The target is a DUF4864 domain-containing protein from Rhodobacterales.

Target sequence: MWKIITLIVFTFCAAQAGASNNDEIKKTIENQIAAFKLNDFETAFSFATPFLKEKFGSAENFGQMVRNGYPMVWRPAKVIFLQSERYQHGHAQVVQIVDKNGKSHYLRYYMMEFDGSWHIGGVEFLRASDFSV

Starting nanobody, numbered sequentially along the chain: QVQLVESGGGLVQAGGSLRLSCAASESATNILPMGWFRQAPGPEREFVATISRSSRNIYYRNSVKGRFTISRDNAKNTVYLQMNNMKPEDTAVYYCAADLDGNKNPFEVELYWGQGTQVTVSS

Here is the predicted structure of the unmutated complex.
Amino acid sequence: MWKIITLIVFTFCAAQAGASNNDEIKKTIENQIAAFKLNDFETAFSFATPFLKEKFGSAENFGQMVRNGYPMVWRPAKVIFLQSERYQHGHAQVVQIVDKNGKSHYLRYYMMEFDGSWHIGGVEFLRASDFSV
Amino acid sequence: QVQLVESGGGLVQAGGSLRLSCAASESATNILPMGWFRQAPGPEREFVATISRSSRNIYYRNSVKGRFTISRDNAKNTVYLQMNNMKPEDTAVYYCAADLDGNKNPFEVELYWGQGTQVTVSS
Repeated sequence: MWKIITLIVFTFCAAQAGASNNDEIKKTIENQIAAFKLNDFETAFSFATPFLKEKFGSAENFGQMVRNGYPMVWRPAKVIFLQSERYQHGHAQVVQIVDKNGKSHYLRYYMMEFDGSWHIGGVEFLRASDFSV
Repeated sequence: QVQLVESGGGLVQAGGSLRLSCAASESATNILPMGWFRQAPGPEREFVATISRSSRNIYYRNSVKGRFTISRDNAKNTVYLQMNNMKPEDTAVYYCAADLDGNKNPFEVELYWGQGTQVTVSS
């Protein structure tokens, strides 16, 4: 009648595996955006997969394309992480980027793991119809 | 339509070697960035090795560095994976992947996959 303490051992092992991957994906995207804010395109490019690196050829070409075509990614006012889901053999992370004019852009980051590190394999603009309110 | 055809899988004893081939059809006029991935029982395909169009940029998973070698023969539009000193943990279905880069949005990358070839390493 006085042996009630046997249930406390399960709480510390289950919480770290799933959160670690999502946290690493967010951190990779945040680190790339931080590099864009410094115009450090070498560091920003280092987060790309080998396939994406081959597509651009150089960090300079990558930086030029981001500045000209994706100014909301180059100079975001706010970054909000939305849903993440399994995609092919990696993850797709949806990100809301608020630009300097207060307009929201919705982007899907295709993430792949390379040897324990998450890399950006591609970024897709999403239409508002892809998000029911 | 591009096809990727893997070959060279099979059964090998630990410490043995296998050579995988991946031939790309129809897009033979284009030299493509390509790679090898593998899937053991479980939900994820893991990166093994990638090779650029020019073969100047080669990346390996750390656990296979020094044992596996990726190469290509552009005249045959074929990529190879030489696997030496194989271990039971290398047992998986090996998939070839190619970046079929067209005139798409420069941020978009679509990977095309082969059917896979089984590699089994016995103790």

Every structure and every effect on binding here is computed from a model of the interface, not measured.

## Mutant 1: T50S+D101N

We begin with T50S+D101N, which removes a methyl group in the binder's CDR2 and a negative charge in CDR3. The starting design has no reliable placement on the target, so neither old residue has known partners. Relative to that design, our first incumbent, the pair weakens the predicted association. The mutant cannot be placed reliably either, leaving no contacts to explain why. We keep the starting design.

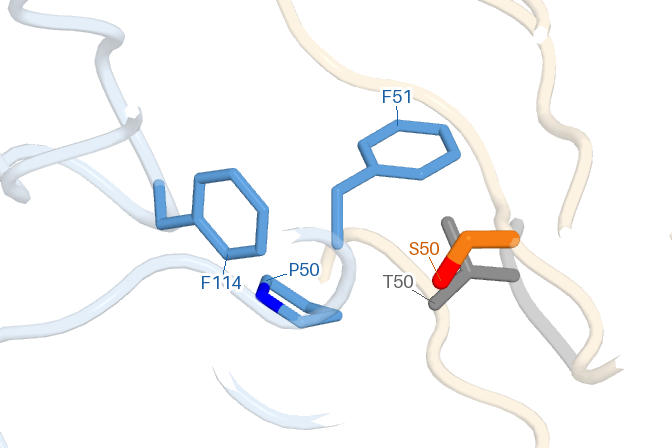
T50S near target Pro50, Phe51 and Phe114, with the old side chain gray, the new one orange and the target's residues blue. In every panel, a dashed line is a polar contact in that particular model; the text follows the consensus of the predictions, so the two can differ.

## Mutant 2: N105S

N105S shortens a polar CDR3 side chain, again with no dependable contacts to go on. Modelled in complex with the target, the mutant is seemingly no different as a binder. Its position remains uncertain, and the incumbent stays.

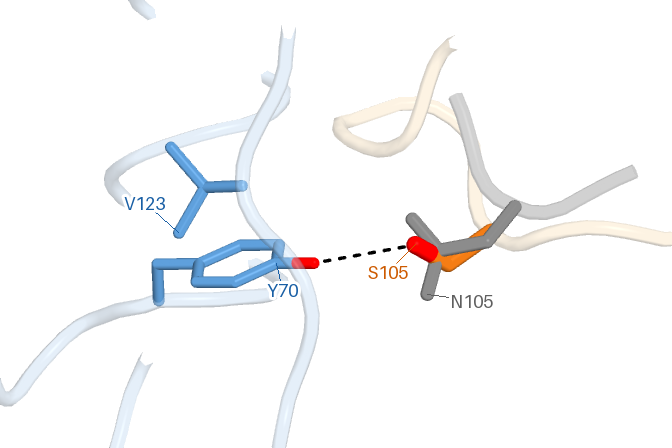
N105S with target Tyr70 and Val123.

## Mutant 3: F107W

F107W enlarges an aromatic ring in CDR3, where the binder's Phe107 has no established partners. With F107W, the binder is predicted to bind far more tightly, and a credible complex emerges. Trp107 nestles among target Phe36, Leu52, Phe62, Met65, Val66, Tyr70, Val73 and Val123, forming a backbone-to-backbone hydrogen bond with the last. The larger indole probably fills this hydrophobic pocket well enough to anchor the loop. This mutant becomes the incumbent.

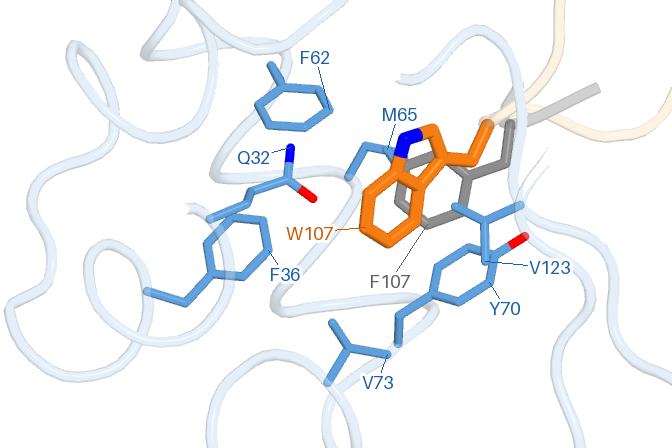
F107W among target Gln32, Phe36, Phe62, Met65, Tyr70, Val73 and Val123.

## Mutant 4: D99Q

D99Q puts a longer, neutral side chain at CDR3's Asp99, which only grazes target Phe51. Predicted affinity goes down. Gln99 does pack against Phe51, but binder Glu108 leaves target Tyr110 and Gly122, and binder Asn62 loses its hydrogen bond to target Asp115. The extra length may nudge the binder out of position, so we set this mutation aside.

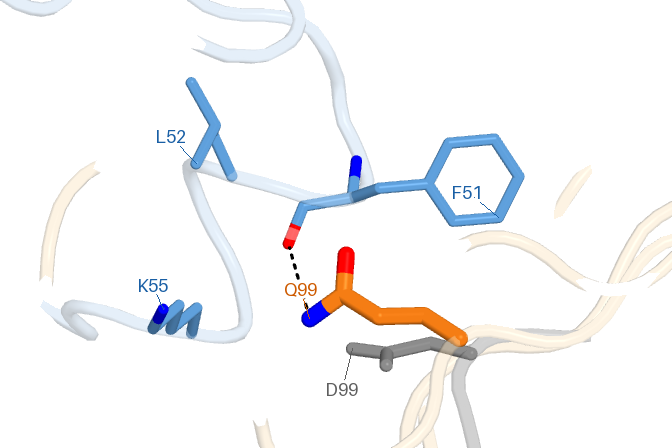
D99Q with target Phe51, Leu52 and Lys55.

## Mutant 5: M34Y+N105L

Next comes M34Y+N105L. In CDR1, Met34 just brushes target Phe51. In CDR3, Asn105 hydrogen-bonds to target Tyr70 and the backbone of Val123, and through its own backbone to Lys55. Relative to the incumbent, the pair greatly weakens the modelled association.

Tyr34 now rests on Phe51, while Leu105 makes none of those hydrogen bonds. Binder Glu44 gains packing on target Arg86, but other framework contacts with target His89, Phe114 and Asp115 disappear. Either mutation could be responsible, and neither is kept.

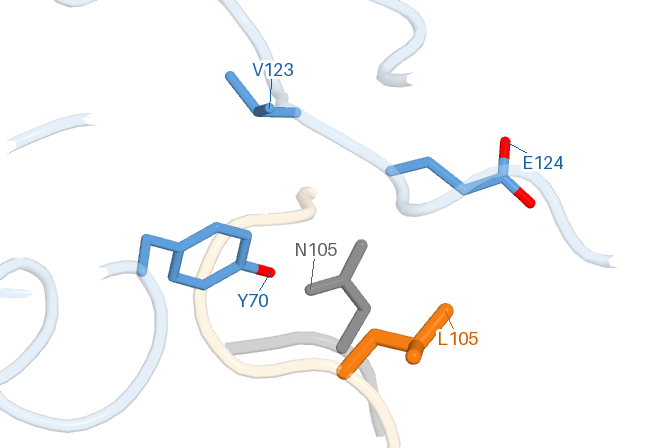
N105L with target Tyr70, Val123 and Glu124.

## Mutant 6: S52A+P106A

S52A+P106A changes CDR2's Ser52, which hardly meets target Glu54, and CDR3's Pro106, which lies against target Met65 and makes a backbone hydrogen bond to Lys55. The modelled mutant is seemingly a much weaker binder.

Ala52 packs on Glu54, and Ala106 keeps the hydrogen bond but leaves Met65. Despite small gains elsewhere in CDR3, the framework again lets go of target His89, Phe114 and Asp115. Losing proline's rigidity may matter, though we cannot separate the two mutations. The incumbent stands.

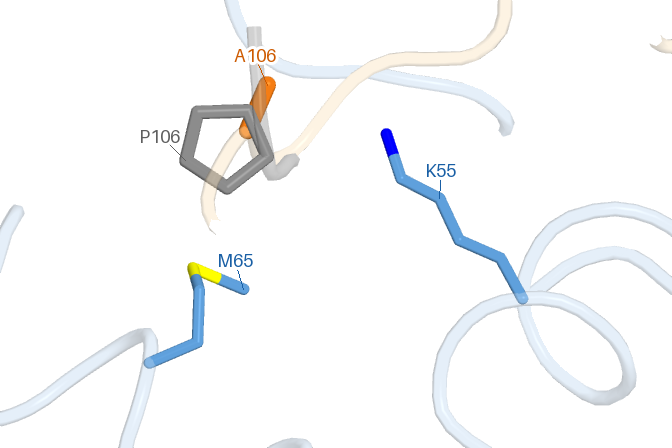
P106A with target Lys55 and Met65.

## Mutant 7: N103S+E108Q

N103S+E108Q falls entirely in CDR3. Asn103 skims target Lys55, while Glu108 makes a backbone hydrogen bond to it and packs against target Tyr110 and Gly122. With this pair, the binder is predicted to bind more tightly.

Ser103 has no lasting contact, and Gln108 keeps the glutamate's partners. Binder Phe47 gains target Asp115, while binder Pro106 slips off target Met65. Removing a negative charge near target Glu124 could help, but the contacts do not settle the cause or tell us which mutation deserves credit. Both go into the new incumbent.

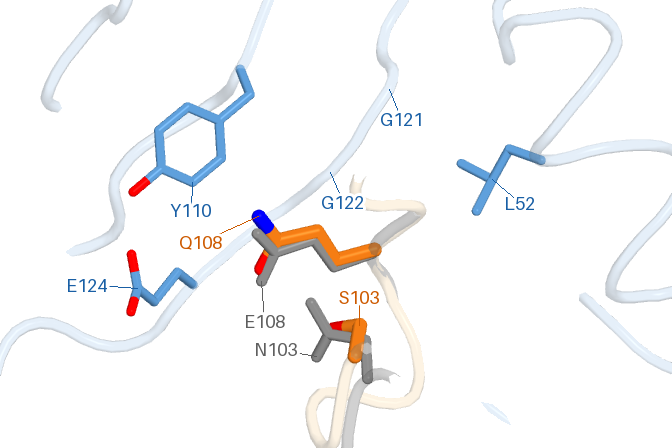
N103S+E108Q with target Leu52, Tyr110, Gly121, Gly122 and Glu124.

## Mutant 8: D99Q

D99Q returns on this new background, where binder Asp99 still sits at the fringe of target Phe51. Predicted affinity falls. Gln99 again packs on Phe51, and binder Asn57 gains a hydrogen bond to target Glu54. However, binder Arg53 loses its backbone bond to Glu54, and binder Phe47 leaves target Asp115. In both backgrounds, closer packing here seems to disturb the fit elsewhere. We keep Asp99.

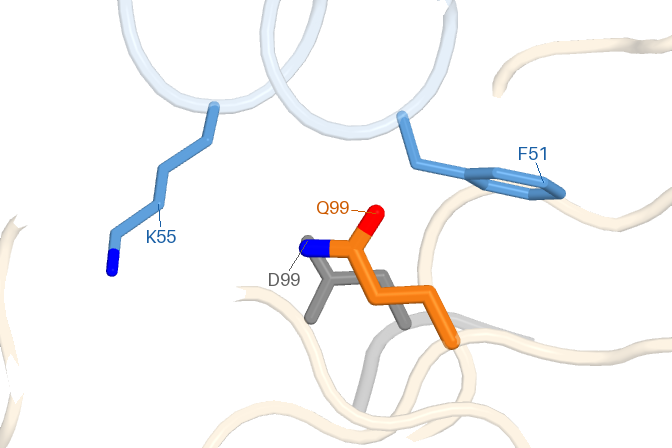
D99Q with target Phe51 and Lys55.

## Mutant 9: G35S+Y59W

G35S+Y59W enlarges CDR1's Gly35, in glancing contact with target Phe51, and CDR2's Tyr59, which rests on target Pro50. Relative to the incumbent, the pair sharply weakens the predicted association.

Ser35 packs against Phe51, and Trp59 stays on Pro50. Yet binder Pro33, Phe37 and Phe47 come away from target Phe51, Phe114 and Asp115, respectively. Added bulk at either position may hold the surfaces apart. We carry neither forward.

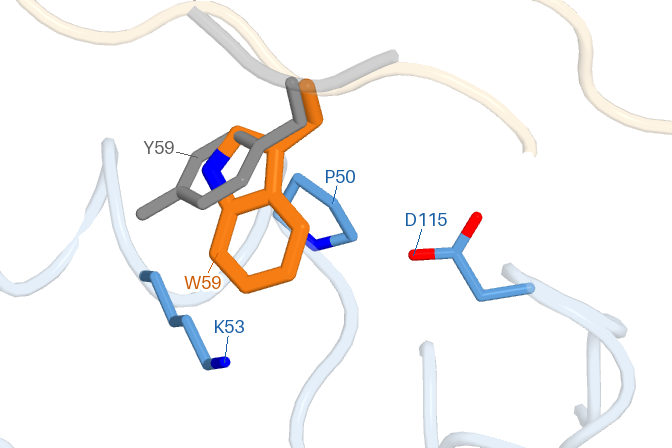
Y59W with target Pro50, Lys53 and Asp115.

## Mutant 10: V109K

V109K introduces a charge in CDR3. Val109 packs against target Phe51, Leu52 and Lys55, and pairs its backbone with target Gly121. In the modelled complex, the mutant is seemingly a far weaker binder.

The pose shifts: Lys109 lies on target Tyr110 and forms a salt bridge with Glu124, while binder Gln108 now pairs its backbone with target Gly122. The valine's contacts are all gone. A salt bridge is apparently a poor trade for hydrophobic packing and the original strand alignment, so Val109 stays.

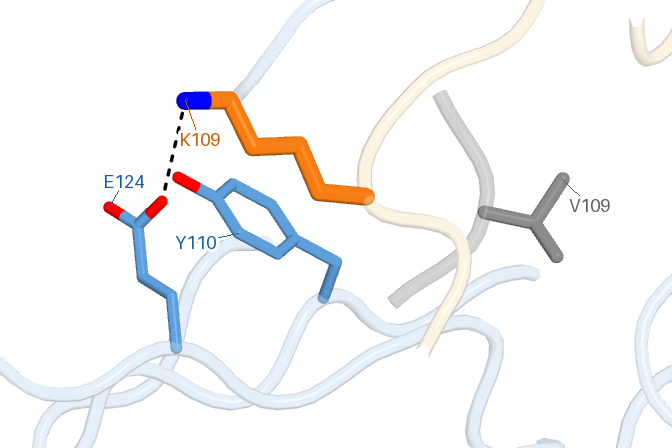
V109K with target Tyr110 and Glu124, the old binder laid onto the new pose.

## Mutant 11: S52K

S52K places a positive charge in CDR2, where Ser52 lies just within reach of the target's acidic Glu54. With S52K, the binder is expected to bind far less tightly. Lys52 packs against Glu54 without forming a salt bridge. Binder Arg53 loses its backbone bond to Glu54, and binder Phe47 and Trp107 lose target Asp115 and Leu52, respectively. The lysine may not fit, and we discard it.

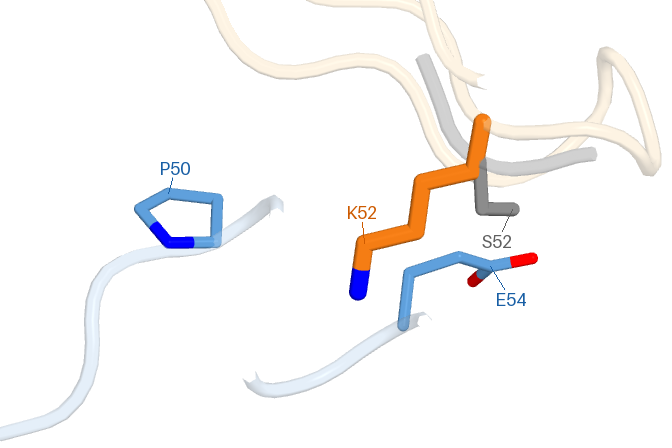
S52K with target Pro50 and Glu54.

## Mutant 12: S52R

S52R offers a different positive group at the same binder serine beside target Glu54. Predicted affinity drops steeply. Arg52 also packs without a salt bridge, and the same contacts of binder Arg53 and Phe47 vanish. Every replacement here, including the earlier alanine in a double mutant, presses closer to Glu54 in a poorer design. Serine's combination of small size and polarity may be what suits this spot, and it remains.

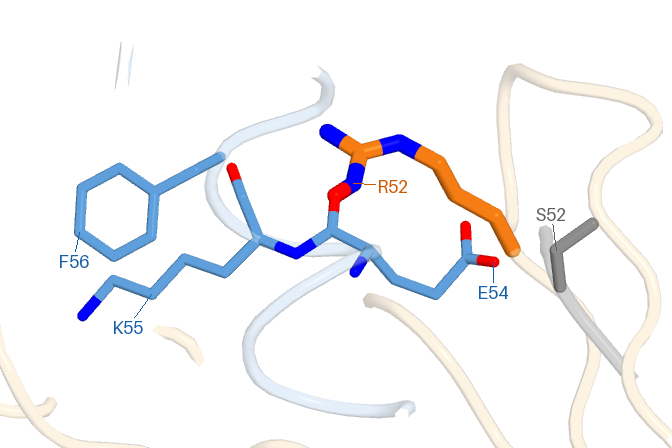
S52R with target Glu54, Lys55 and Phe56.

## Mutant 13: L111A

L111A trims CDR3's Leu111, which sits against target Phe51 and Met112. Relative to the incumbent, it greatly weakens the computed association. The model can no longer place the binder with confidence. Alanine is probably too short to cover this hydrophobic patch, which suggests that the leucine helps hold the whole arrangement together. We retain Leu111.

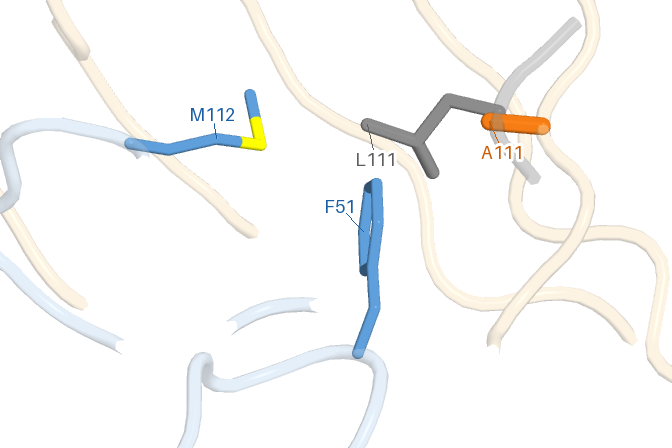
L111A with target Phe51 and Met112.

## Mutant 14: N105W

N105W puts a large ring in place of binder Asn105, with its hydrogen bonds to target Lys55, Tyr70 and Val123. Modelled with the target, this mutant is seemingly about as good a binder as the incumbent.

Trp105 gives up those bonds and lies against target Glu124 and Phe125. Binder Pro106 and Trp107 gain target Met65 and Gln32, respectively, while binder Gln108 leaves target Tyr110. New packing plausibly offsets the lost bonds, something Leu105 did not provide in its double mutant. With no clear gain, we keep Asn105.

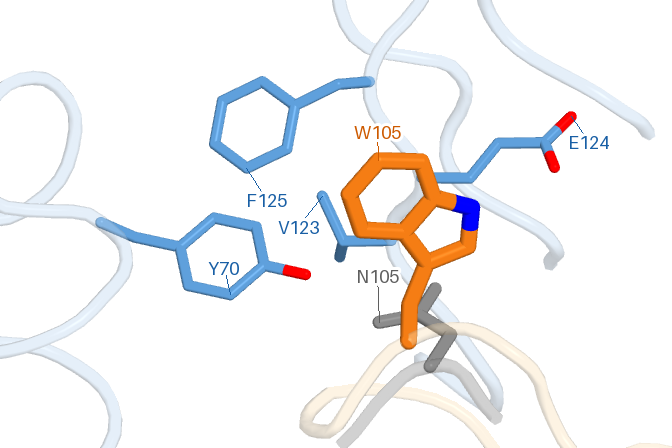
N105W with target Tyr70, Val123, Glu124 and Phe125.

## Mutant 15: Q108N

Q108N shortens binder Gln108, which packs on target Tyr110 and Gly122 and makes a backbone bond to Lys55. With Q108N, the binder is predicted to bind less tightly. Asn108 keeps Lys55 and Gly122 but falls short of Tyr110, which both glutamate and glutamine reach. Length probably matters, although the previous mutant lost that contact without a net penalty. Gln108 stays.

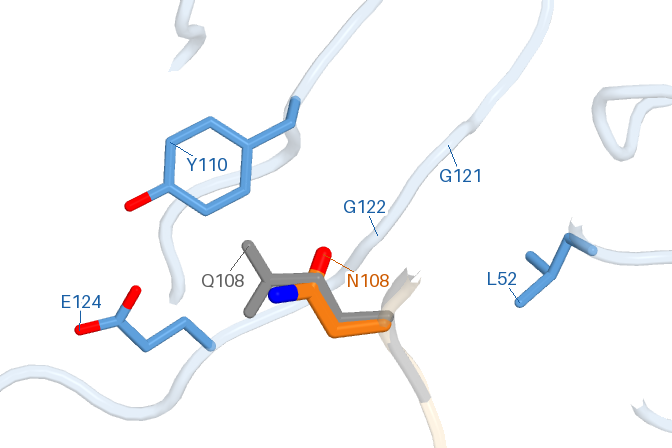
Q108N with target Leu52, Tyr110, Gly121, Gly122 and Glu124.

## Mutant 16: P106F

P106F replaces binder Pro106, whose contact in this incumbent is a backbone hydrogen bond to target Lys55. Predicted affinity goes down substantially. Phe106 keeps the bond but adds no packing. Binder Arg45 gains a backbone bond to target Gln88, while contacts with target Glu54, Phe114 and Asp115 are lost. Proline probably shapes the loop beside the tryptophan anchor, which would also fit the alanine double mutant. We keep the proline.

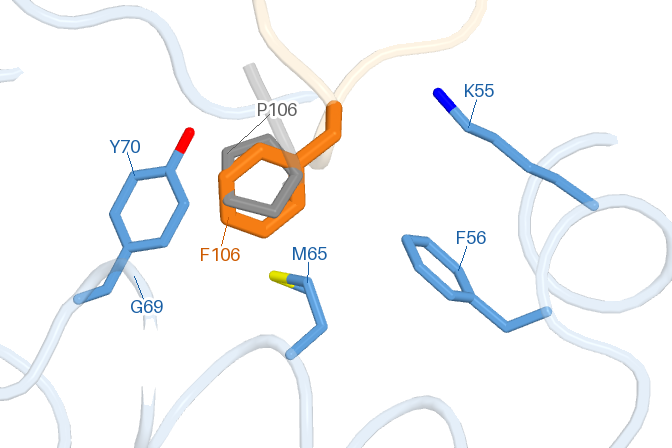
P106F with target Lys55, Phe56, Met65, Gly69 and Tyr70.

## Mutant 17: P33A

P33A changes a proline in CDR1, one that packs against target Phe51 and Glu54. Relative to the incumbent, it strengthens the predicted association. Ala33 has the same partners, and binder Phe47 actually loses target Asp115, so the contacts do not explain the gain. A smaller residue with a freer backbone may simply settle more comfortably. This becomes the incumbent.

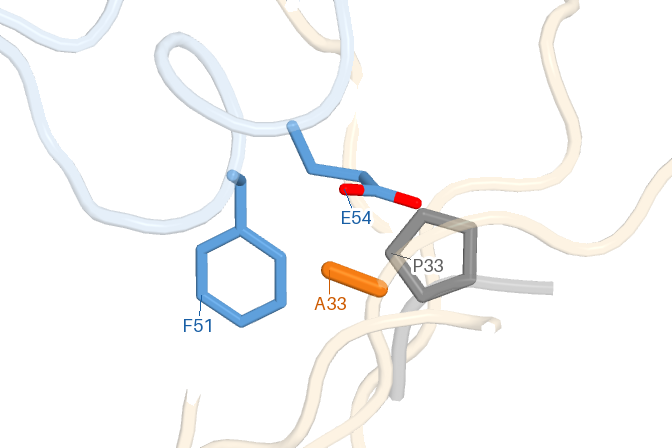
P33A with target Phe51 and Glu54.

## Mutant 18: T50L+P106W

T50L+P106W enlarges binder Thr50, which rests on target Pro50 and Phe51, and binder Pro106, with its backbone bond to target Lys55. In the model, the mutant is seemingly a much weaker binder.

Leu50 keeps the threonine's partners, but Trp106 only skims target Lys55, Phe56 and Tyr70. Both it and binder Asn105 lose their backbone bonds to Lys55, and new CDR1 and CDR2 contacts evidently do not compensate. This fits a structural role for proline, though Leu50 may share the blame. Neither mutation is kept.

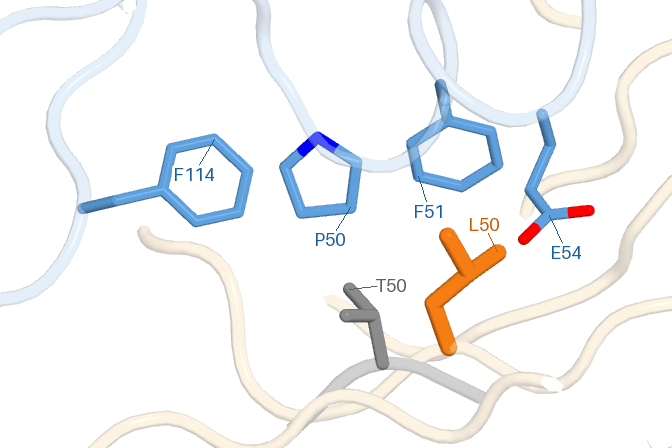
T50L with target Pro50, Phe51, Glu54 and Phe114.

## What the predictions favor

The best design carries P33A+N103S+F107W+E108Q and is predicted to bind far better than the start, with a confidently modelled interface.

Final sequence: QVQLVESGGGLVQAGGSLRLSCAASESATNILAMGWFRQAPGPEREFVATISRSSRNIYYRNSVKGRFTISRDNAKNTVYLQMNNMKPEDTAVYYCAADLDGSKNPWQVELYWGQGTQVTVSS

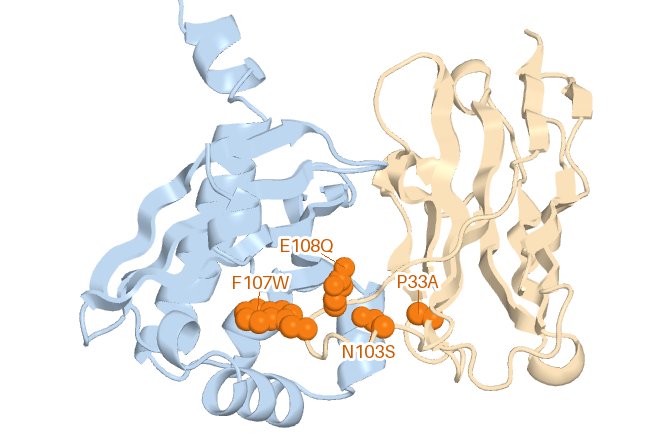
The final complex, with the target pale blue, the binder pale orange and the side chains that differ from the start as orange spheres.

Above all, the predictions favor tryptophan at binder position 107, filling the target pocket lined by Phe36, Phe62, Met65, Val66, Tyr70, Val73 and Val123. Binder Val109 and Leu111 supply hydrophobic side chains around target Phe51, and the backbones of 107 and 109 pair with the target's strand. Within this loop, the models prefer proline at 106 and a long, neutral glutamine at 108, the latter adopted together with Ser103. Position 105 accepts either hydrogen-bonding asparagine or broadly packing tryptophan.

Around target Pro50, Phe51 and Glu54, the models prefer compact binder residues: Ala33, Thr50, Ser52 and Asp99. The framework completes the interface, with binder Phe37 and Phe47 on target Phe114, and binder Glu44, Arg45 and Asn62 making polar contacts with target Arg86, His89 and Asp115, respectively.

The predictions argue against shortening binder residues 108 or 111, replacing Pro106, crowding target Phe51, or putting a positive charge at binder position 52 or 109 just because an acidic residue lies nearby. They favor preserving the fit of the whole interface over adding any one local contact.